Q: The target is a bacterial acyl carrier protein, with the sequence MNERIEDRLKSMIVERLFLKIPPESIQEDASLIDVYGVDSVSLLELVVGIEELFGIQLGDDDFSVQHFETVSSLAAFVRQKQAPG

The starting minibinder is SLTEAEAIAGLKIQRDGFKEARAALRAVEQGEDQDEEIARTLRTIMMTHGIIFSIYWRALKEILAQ

Computed backbone of the complex, before any changes:
Amino acid sequence: MNERIEDRLKSMIVERLFLKIPPESIQEDASLIDVYGVDSVSLLELVVGIEELFGIQLGDDDFSVQHFETVSSLAAFVRQKQAPG
Amino acid sequence: SLTEAEAIAGLKIQRDGFKEARAALRAVEQGEDQDEEIARTLRTIMMTHGIIFSIYWRALKEILAQ
């Protein structure tokens, strides 16, 4: 059974960052920093979490603040990395 | 002064070091007896990688904003 990328991201974020909310309550277009308090030290947890969850690796051009603004932007990035060329 | 390439290399090094330390921590947590000091050390190593990663991340942002 395949979950939406966004739903898998929500579960990962709650688990790795120890948020005290249900994953389904995360709004996909809300700022992770401003609304959910994801700070720059937690960013490495997200990077590693995404790489492990989706089997991808961030390359030189992938370290962009825009990718990590929201669940929607993260999901778009994951889809980009998984797409065939 | 720090270049874009040096900042990206730093980010990649910290990501790889964090993954290695976390794999070692998982192995320790599956073991028994005498592992708590090692586990604490590995958690500290992981946190240190996160802190250094954030420093390189901010540096890269500033480089790209110029």
């Amino acid at each position: 059974m395949n979950e939406r990328i966004e739903d898998r991201l929500k579960s990962m974020i709650v688990e790795r960052l120890f948020l005290k909310i249900p994953p389904e309550s995360i709004q996909e277009d809300a700022s992770l920093i401003d609304v959910y308090g994801v700070d720059s030290v937690s960013l490495l947890e997200l990077v590693v979490g995404i790489e492990e969850l989706f089997g991808i690796q961030l390359g030189d051009d992938d370290f962009s603040v825009q990718h990590f603004e929201t669940v929607s932007s993260l999901a778009a990035f994951v889809r980009q990395k998984q797409a065939p060329g | 002064s720090l270049t874009e390439a040096e900042a990206i290399a730093g980010l990649k090094i910290q990501r790889d070091g964090f993954k290695e330390a976390r794999a070692a921590l998982r192995a320790v947590e599956q073991g028994e007896d005498q592992d708590e000091e090692i586990a604490r050390t590995l958690r500290t190593i992981m946190m240190t990688h996160g802190i250094i990663f954030s420093i390189y991340w901010r540096a890269l942002k500033e480089i790209l904003a110029q």

A: Every structure and binding effect discussed here is a computed prediction, not a measurement.

Q: In the first round, how does the binder's K19M/G50N variant compare with the starting design in affinity?

A: It is predicted to fall far short. On binder helix 1, M19 keeps the contact with target V48 but loses the lysine's salt bridge to target E51. On helix 2, N50 rests against target V41 and L44, which glycine only grazes, while binder F53 loses target F63. The missing charge pair is a plausible cost, though neither mutation is tested alone. The starting design remains the parent until a variant beats it.

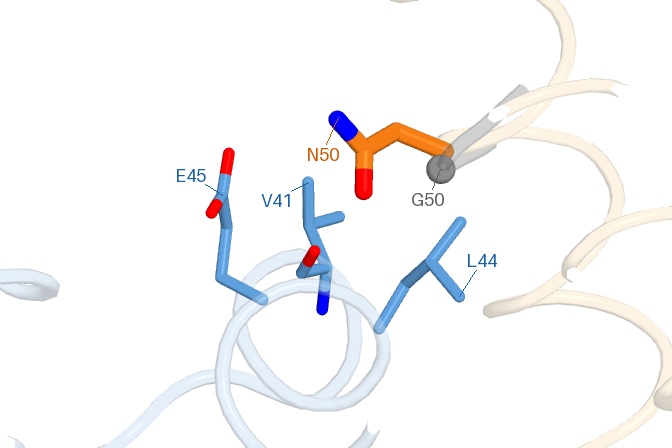
G50N beside target V41, L44 and E45, with the old side chain gray, the new one orange and target residues blue. Only one of the repeated predictions is pictured each time, with dashes for its possible hydrogen bonds; the description keeps to bonds found in a majority of the models.

Q: How does L11A/R15H alter recognition of the target?

A: Predicted recognition worsens sharply. In the parent's helix 1, L11 lies against target F63. Binder R15 touches target L44 and Q57, forms a salt bridge with target E51 and hydrogen-bonds to the backbone of target L58. The variant has no reliable placement, so its contacts are unknown, but alanine and the shorter, mostly neutral histidine probably cannot fill those roles.

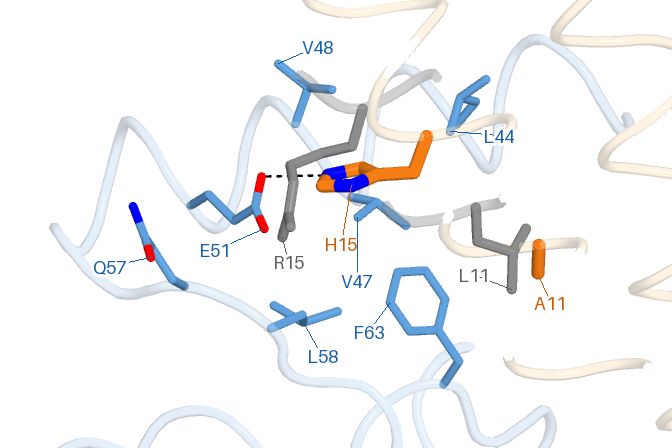
R15H and L11A, with target L44, E51, Q57, L58 and F63.

Q: Is binding preserved in L11N/F18L?

A: No, it is predicted to be greatly reduced. The ring of binder F18, on helix 1, normally covers target L44, E45 and V48. Leucine offers less surface there, and asparagine replaces the nonpolar partner of target F63 with a polar amide. Either could weaken hydrophobic packing, but the modelled complex is too uncertain to show how.

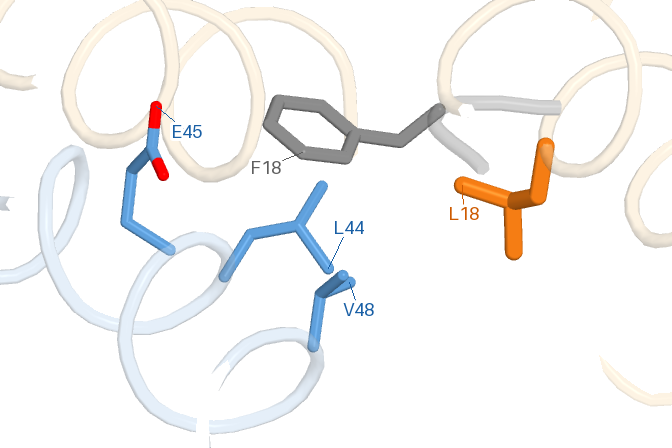
F18L near target L44, E45 and V48, with the variant laid onto the parent's pose.

Q: How does K12M compare with the parent?

A: It matches the parent closely in predicted affinity and is not kept. Binder K12, on helix 1, pairs with target D60 and touches target F63. Methionine gives up the salt bridge but lies along target G59, D60 and F63. Elsewhere, binder F53 loses target V47, and binder W57 loses target F63 and S64. Packing by a flexible chain may make up for the missing charge.

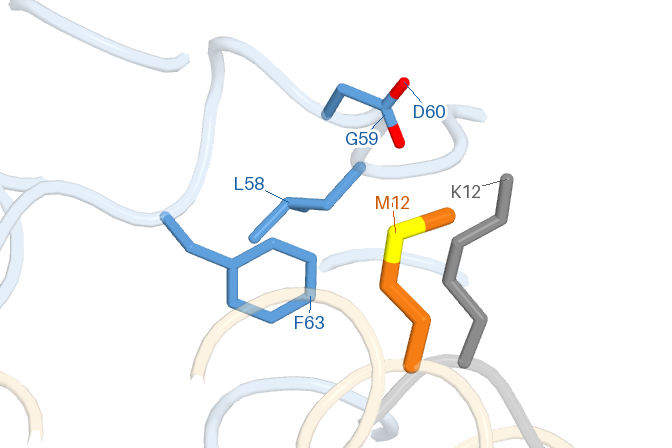
K12M beside target G59, D60 and F63.

Q: What does R15K/W57Q do to recognition?

A: Recognition is expected to be much worse. Binder K15 retains target L44 and the E51 salt bridge, but loses target Q57 and the L58 backbone hydrogen bond. On helix 2, binder W57 spans target L43, F63, S64, V65 and F68, whereas glutamine only brushes L43 and F63. Binder F53 also loses target L43. Both helices give up contacts, so the blame may be shared.

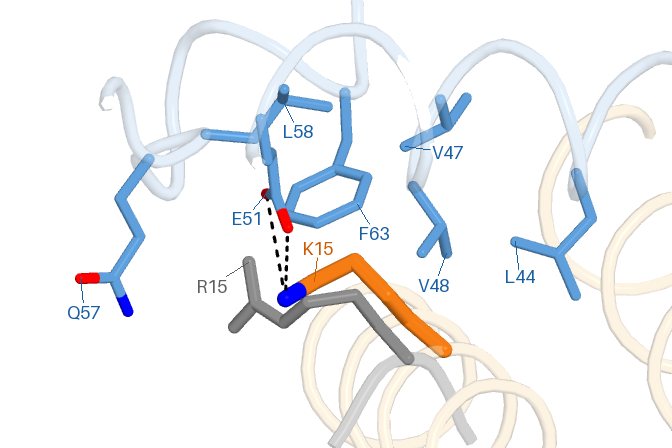
R15K with target L44, E51, Q57 and L58.

Q: Does K12Y preserve binding?

A: No, predicted binding drops steeply. Tyrosine cannot form the lysine's salt bridge to target D60, and no dependable bound arrangement emerges. Since methionine is tolerated, lost charge alone is an unlikely explanation. A bulky, rigid ring may fit poorly beside target D60 and F63.

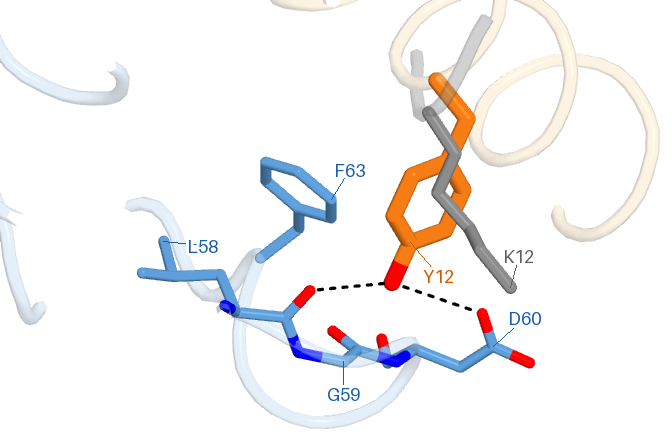
K12Y with target L58, G59, D60 and F63.

Q: How does W57R measure up in affinity?

A: It is computed to fall well below the parent. Binder R57 gains a salt bridge to target E69, and binder S54 a hydrogen bond to target S40. However, only target L43 remains of the tryptophan's partners, and binder K61 loses target V65. New polar bonds apparently do not repay the loss of a broad ring over this largely hydrophobic patch.

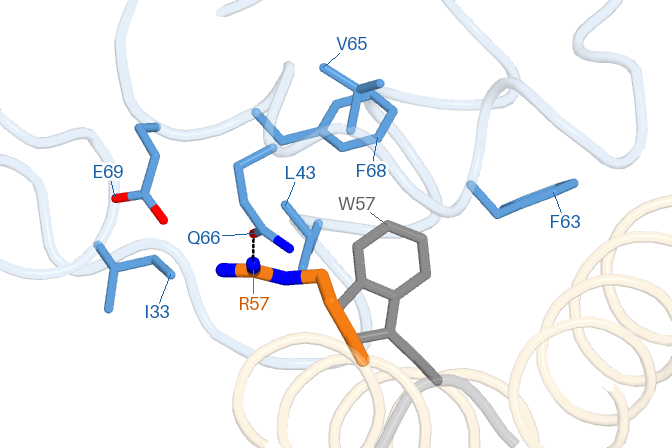
W57R among target L43, F63, V65, F68 and E69.

Q: How does I8T change recognition?

A: Predicted recognition worsens. At this position on binder helix 1, isoleucine and threonine both touch target D60, so the contacts do not explain the decline.

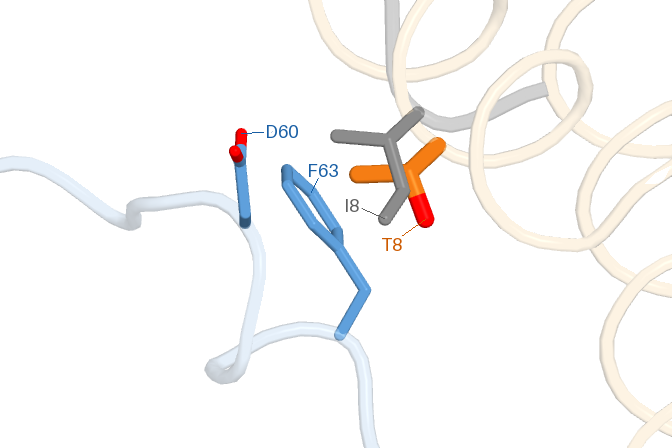
I8T beside target D60 and F63.

Q: Is binding maintained with L11I/R58W?

A: No, it is modelled as weaker. Binder I11 still meets target F63, and neither arginine nor tryptophan at binder position 58, on helix 2, holds a lasting target contact here. Binder F53, however, loses target V47 and F63. Isoleucine's branching near the backbone might disturb neighbouring packing, but an effect of R58W cannot be excluded.

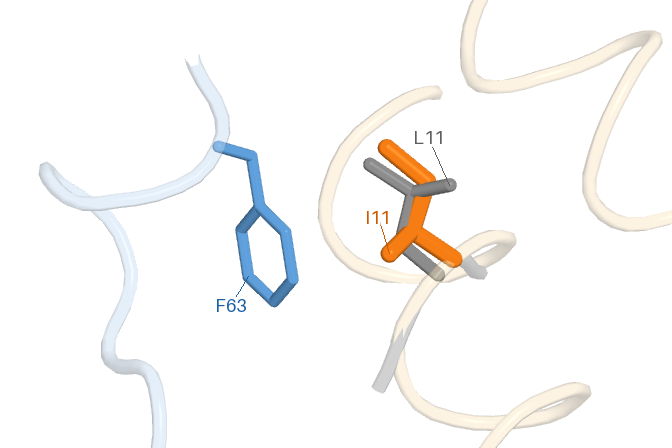
L11I next to target F63.

Q: Where does K12R/S54G stand against the parent?

A: It outperforms the parent in predicted affinity, and both mutations carry forward. Binder R12 keeps the salt bridge to target D60 and now lies against that residue instead of target F63. On helix 2, G54 only skims target S40, where serine makes fuller contact, and binder W57 loses target F63 and S64. Arginine may engage the aspartate better, or glycine may let the helix settle, but their effects cannot be separated.

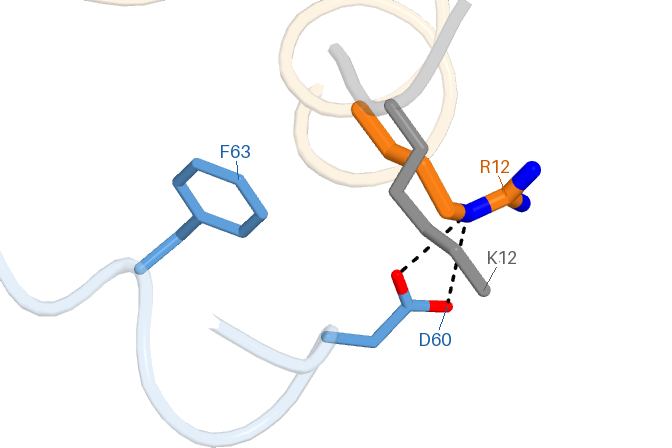
K12R beside target D60 and F63.

Q: How does R15L/R26L affect recognition?

A: Modelled recognition declines. Binder L15 finds nonpolar contacts with target L44, V47 and F63, but gives up the target E51 salt bridge and L58 backbone bond. Further along helix 1, L26 loses the arginine's salt bridge to target E52. Binder R12 picks up the backbone bond, which suggests that the lost charge pairs are the greater cost.

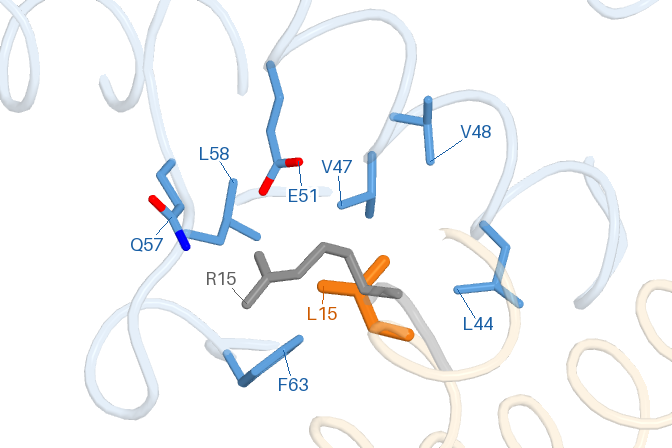
R15L among target L44, V47, E51, L58 and F63.

Q: Does binding hold up in L11Q/F53Y?

A: No, a large loss is predicted. In the parent, F53 on helix 2 nestles against target L43, L44 and F63, and binder L11 also meets F63. Both mutations bring polar groups to this hydrophobic cluster, where burial could be costly. That remains an inference, as the variant cannot be placed with confidence.

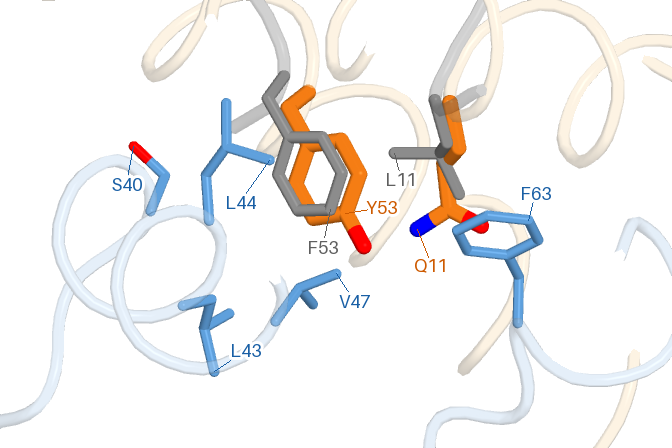
F53Y and L11Q, with target L43, L44, V47 and F63.

Q: How does H49V/W57Y compare in affinity?

A: It is expected to fall short of the parent. Binder position 49, on helix 2, hardly reaches target L44 with either side chain. Binder Y57 keeps target L43 but loses V65 and F68. Binder K61 also loses target V65, although binder L64 gains target S64. As with W57R, reduced coverage of the patch seems the likeliest cause.

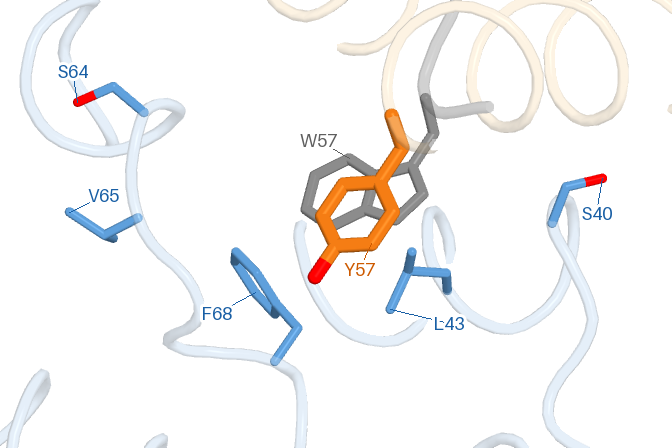
W57Y near target L43, S64, V65 and F68.

Q: What happens to recognition with G50K/L60F?

A: Predicted recognition improves, and this becomes the parent. Both mutations are on helix 2. Where glycine offers little contact, binder K50 runs along target V41 and L44 and forms a salt bridge with target E45. Binder F60 meets target F63 and V65, whereas leucine only grazes F63. Either may help: lysine suits a nonpolar surface ending in an acid, and phenylalanine extends the hydrophobic packing.

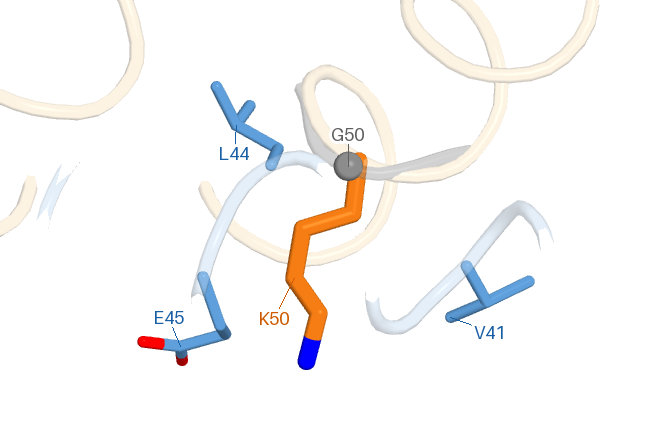
G50K beside target V41, L44 and E45.

Q: Is binding preserved in I8Y/K50E?

A: No, it is computed to be far weaker. Binder E50 keeps target L44 but loses V41, and puts a negative charge near target E45 in place of the salt bridge. Binder Y8 extends its contact from target D60 to D61 and F63. Charge repulsion is a natural suspect, though the tyrosine may contribute.

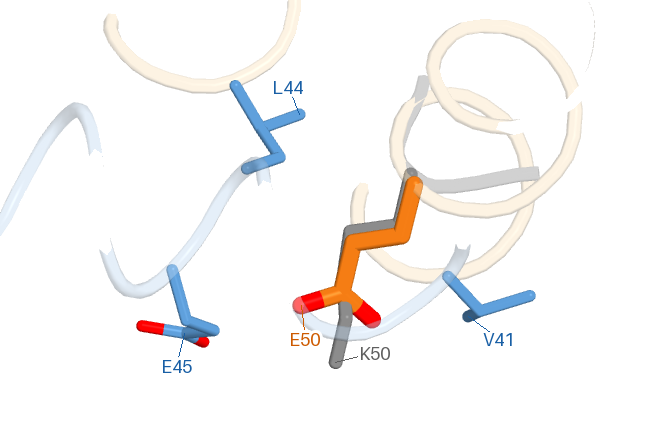
K50E beside target V41, L44 and E45.

Q: How does R22Q fare against the parent?

A: It is predicted to bind better and becomes the new parent. Binder R22, on helix 1, forms salt bridges with target E45 and E52 but sits close to the positive target R16. Neutral glutamine hydrogen-bonds to both R16 and E52. Turning a repulsion into a hydrogen bond appears to be worth more than the salt bridges surrendered.

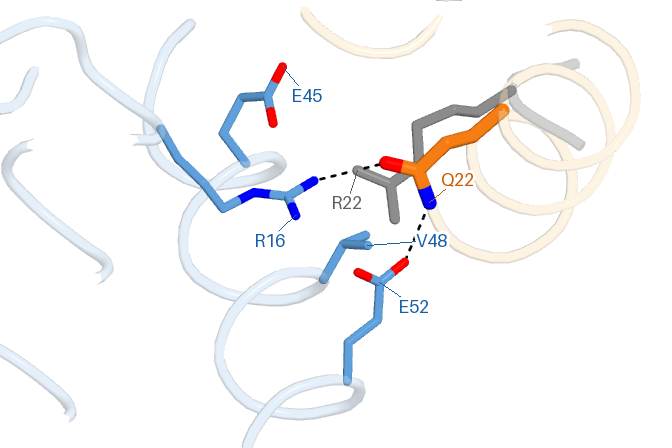
R22Q among target R16, E45, V48 and E52.

Q: How does R12W/F53M alter recognition?

A: It deteriorates greatly in the predictions. Tryptophan removes the charge that pairs with target D60, and methionine replaces the ring against target L43, L44 and F63. No trustworthy complex is available to show new contacts. The result echoes K12Y, suggesting that binder position 12 dislikes aromatics, but F53M could also matter.

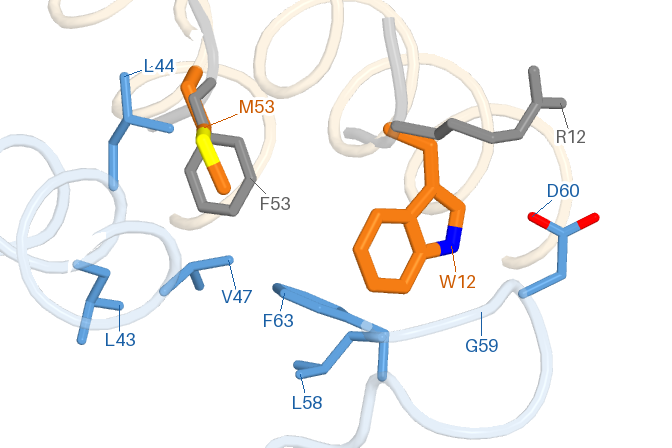
R12W and F53M, with target L43, L44, D60 and F63.

Q: Does K19R preserve binding?

A: Yes, predicted binding is essentially preserved. Either side chain touches target V48 and forms a salt bridge with target E51, so the two seem interchangeable here. With no clear gain, the parent keeps K19.

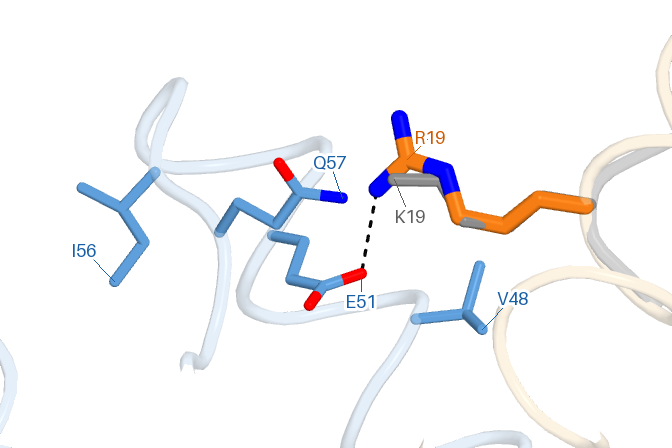
K19R beside target V48 and E51.

Q: Which design is best overall?

A: The one carrying K12R/Q22 in helix 1 and K50/G54/F60 in helix 2, that is, K12R/R22Q/G50K/S54G/L60F. It is predicted to bind far better than the starting design, with a confidently modelled interface. Its sequence is SLTEAEAIAGLRIQRDGFKEAQAALRAVEQGEDQDEEIARTLRTIMMTHKIIFGIYWRAFKEILAQ

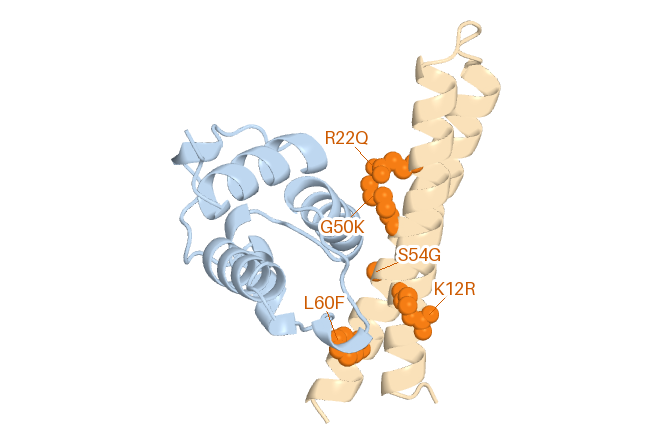
The whole final complex, with the target pale blue, the binder pale orange and side chains that differ from the start as orange spheres.

Q: What does this target want from a binder?

A: The predictions favor a hydrophobic centre: binder L11, F18, F53 and F60 over the surface formed by target L43, L44, V48 and F63, with binder W57 reaching target V65 and F68. The case for tryptophan is strongest, since the others change only in paired mutations.

Around that centre, they favor long, positive binder side chains facing the target's acids: R12 to D60, R15 and K19 or R19 to E51, R26 to E52, and K50 to E45. Binder R15 also reaches the target backbone. Binder position 22, close to target R16, does better with neutral glutamine. Isoleucine is preferred to threonine at binder position 8, and glycine at 54 is accommodated alongside R12.

The predictions argue against aromatics at binder position 12, a negative charge at 50, and smaller or more polar residues in the hydrophobic centre. An extra salt bridge is not favored when it costs broad nonpolar packing or brings like charges together.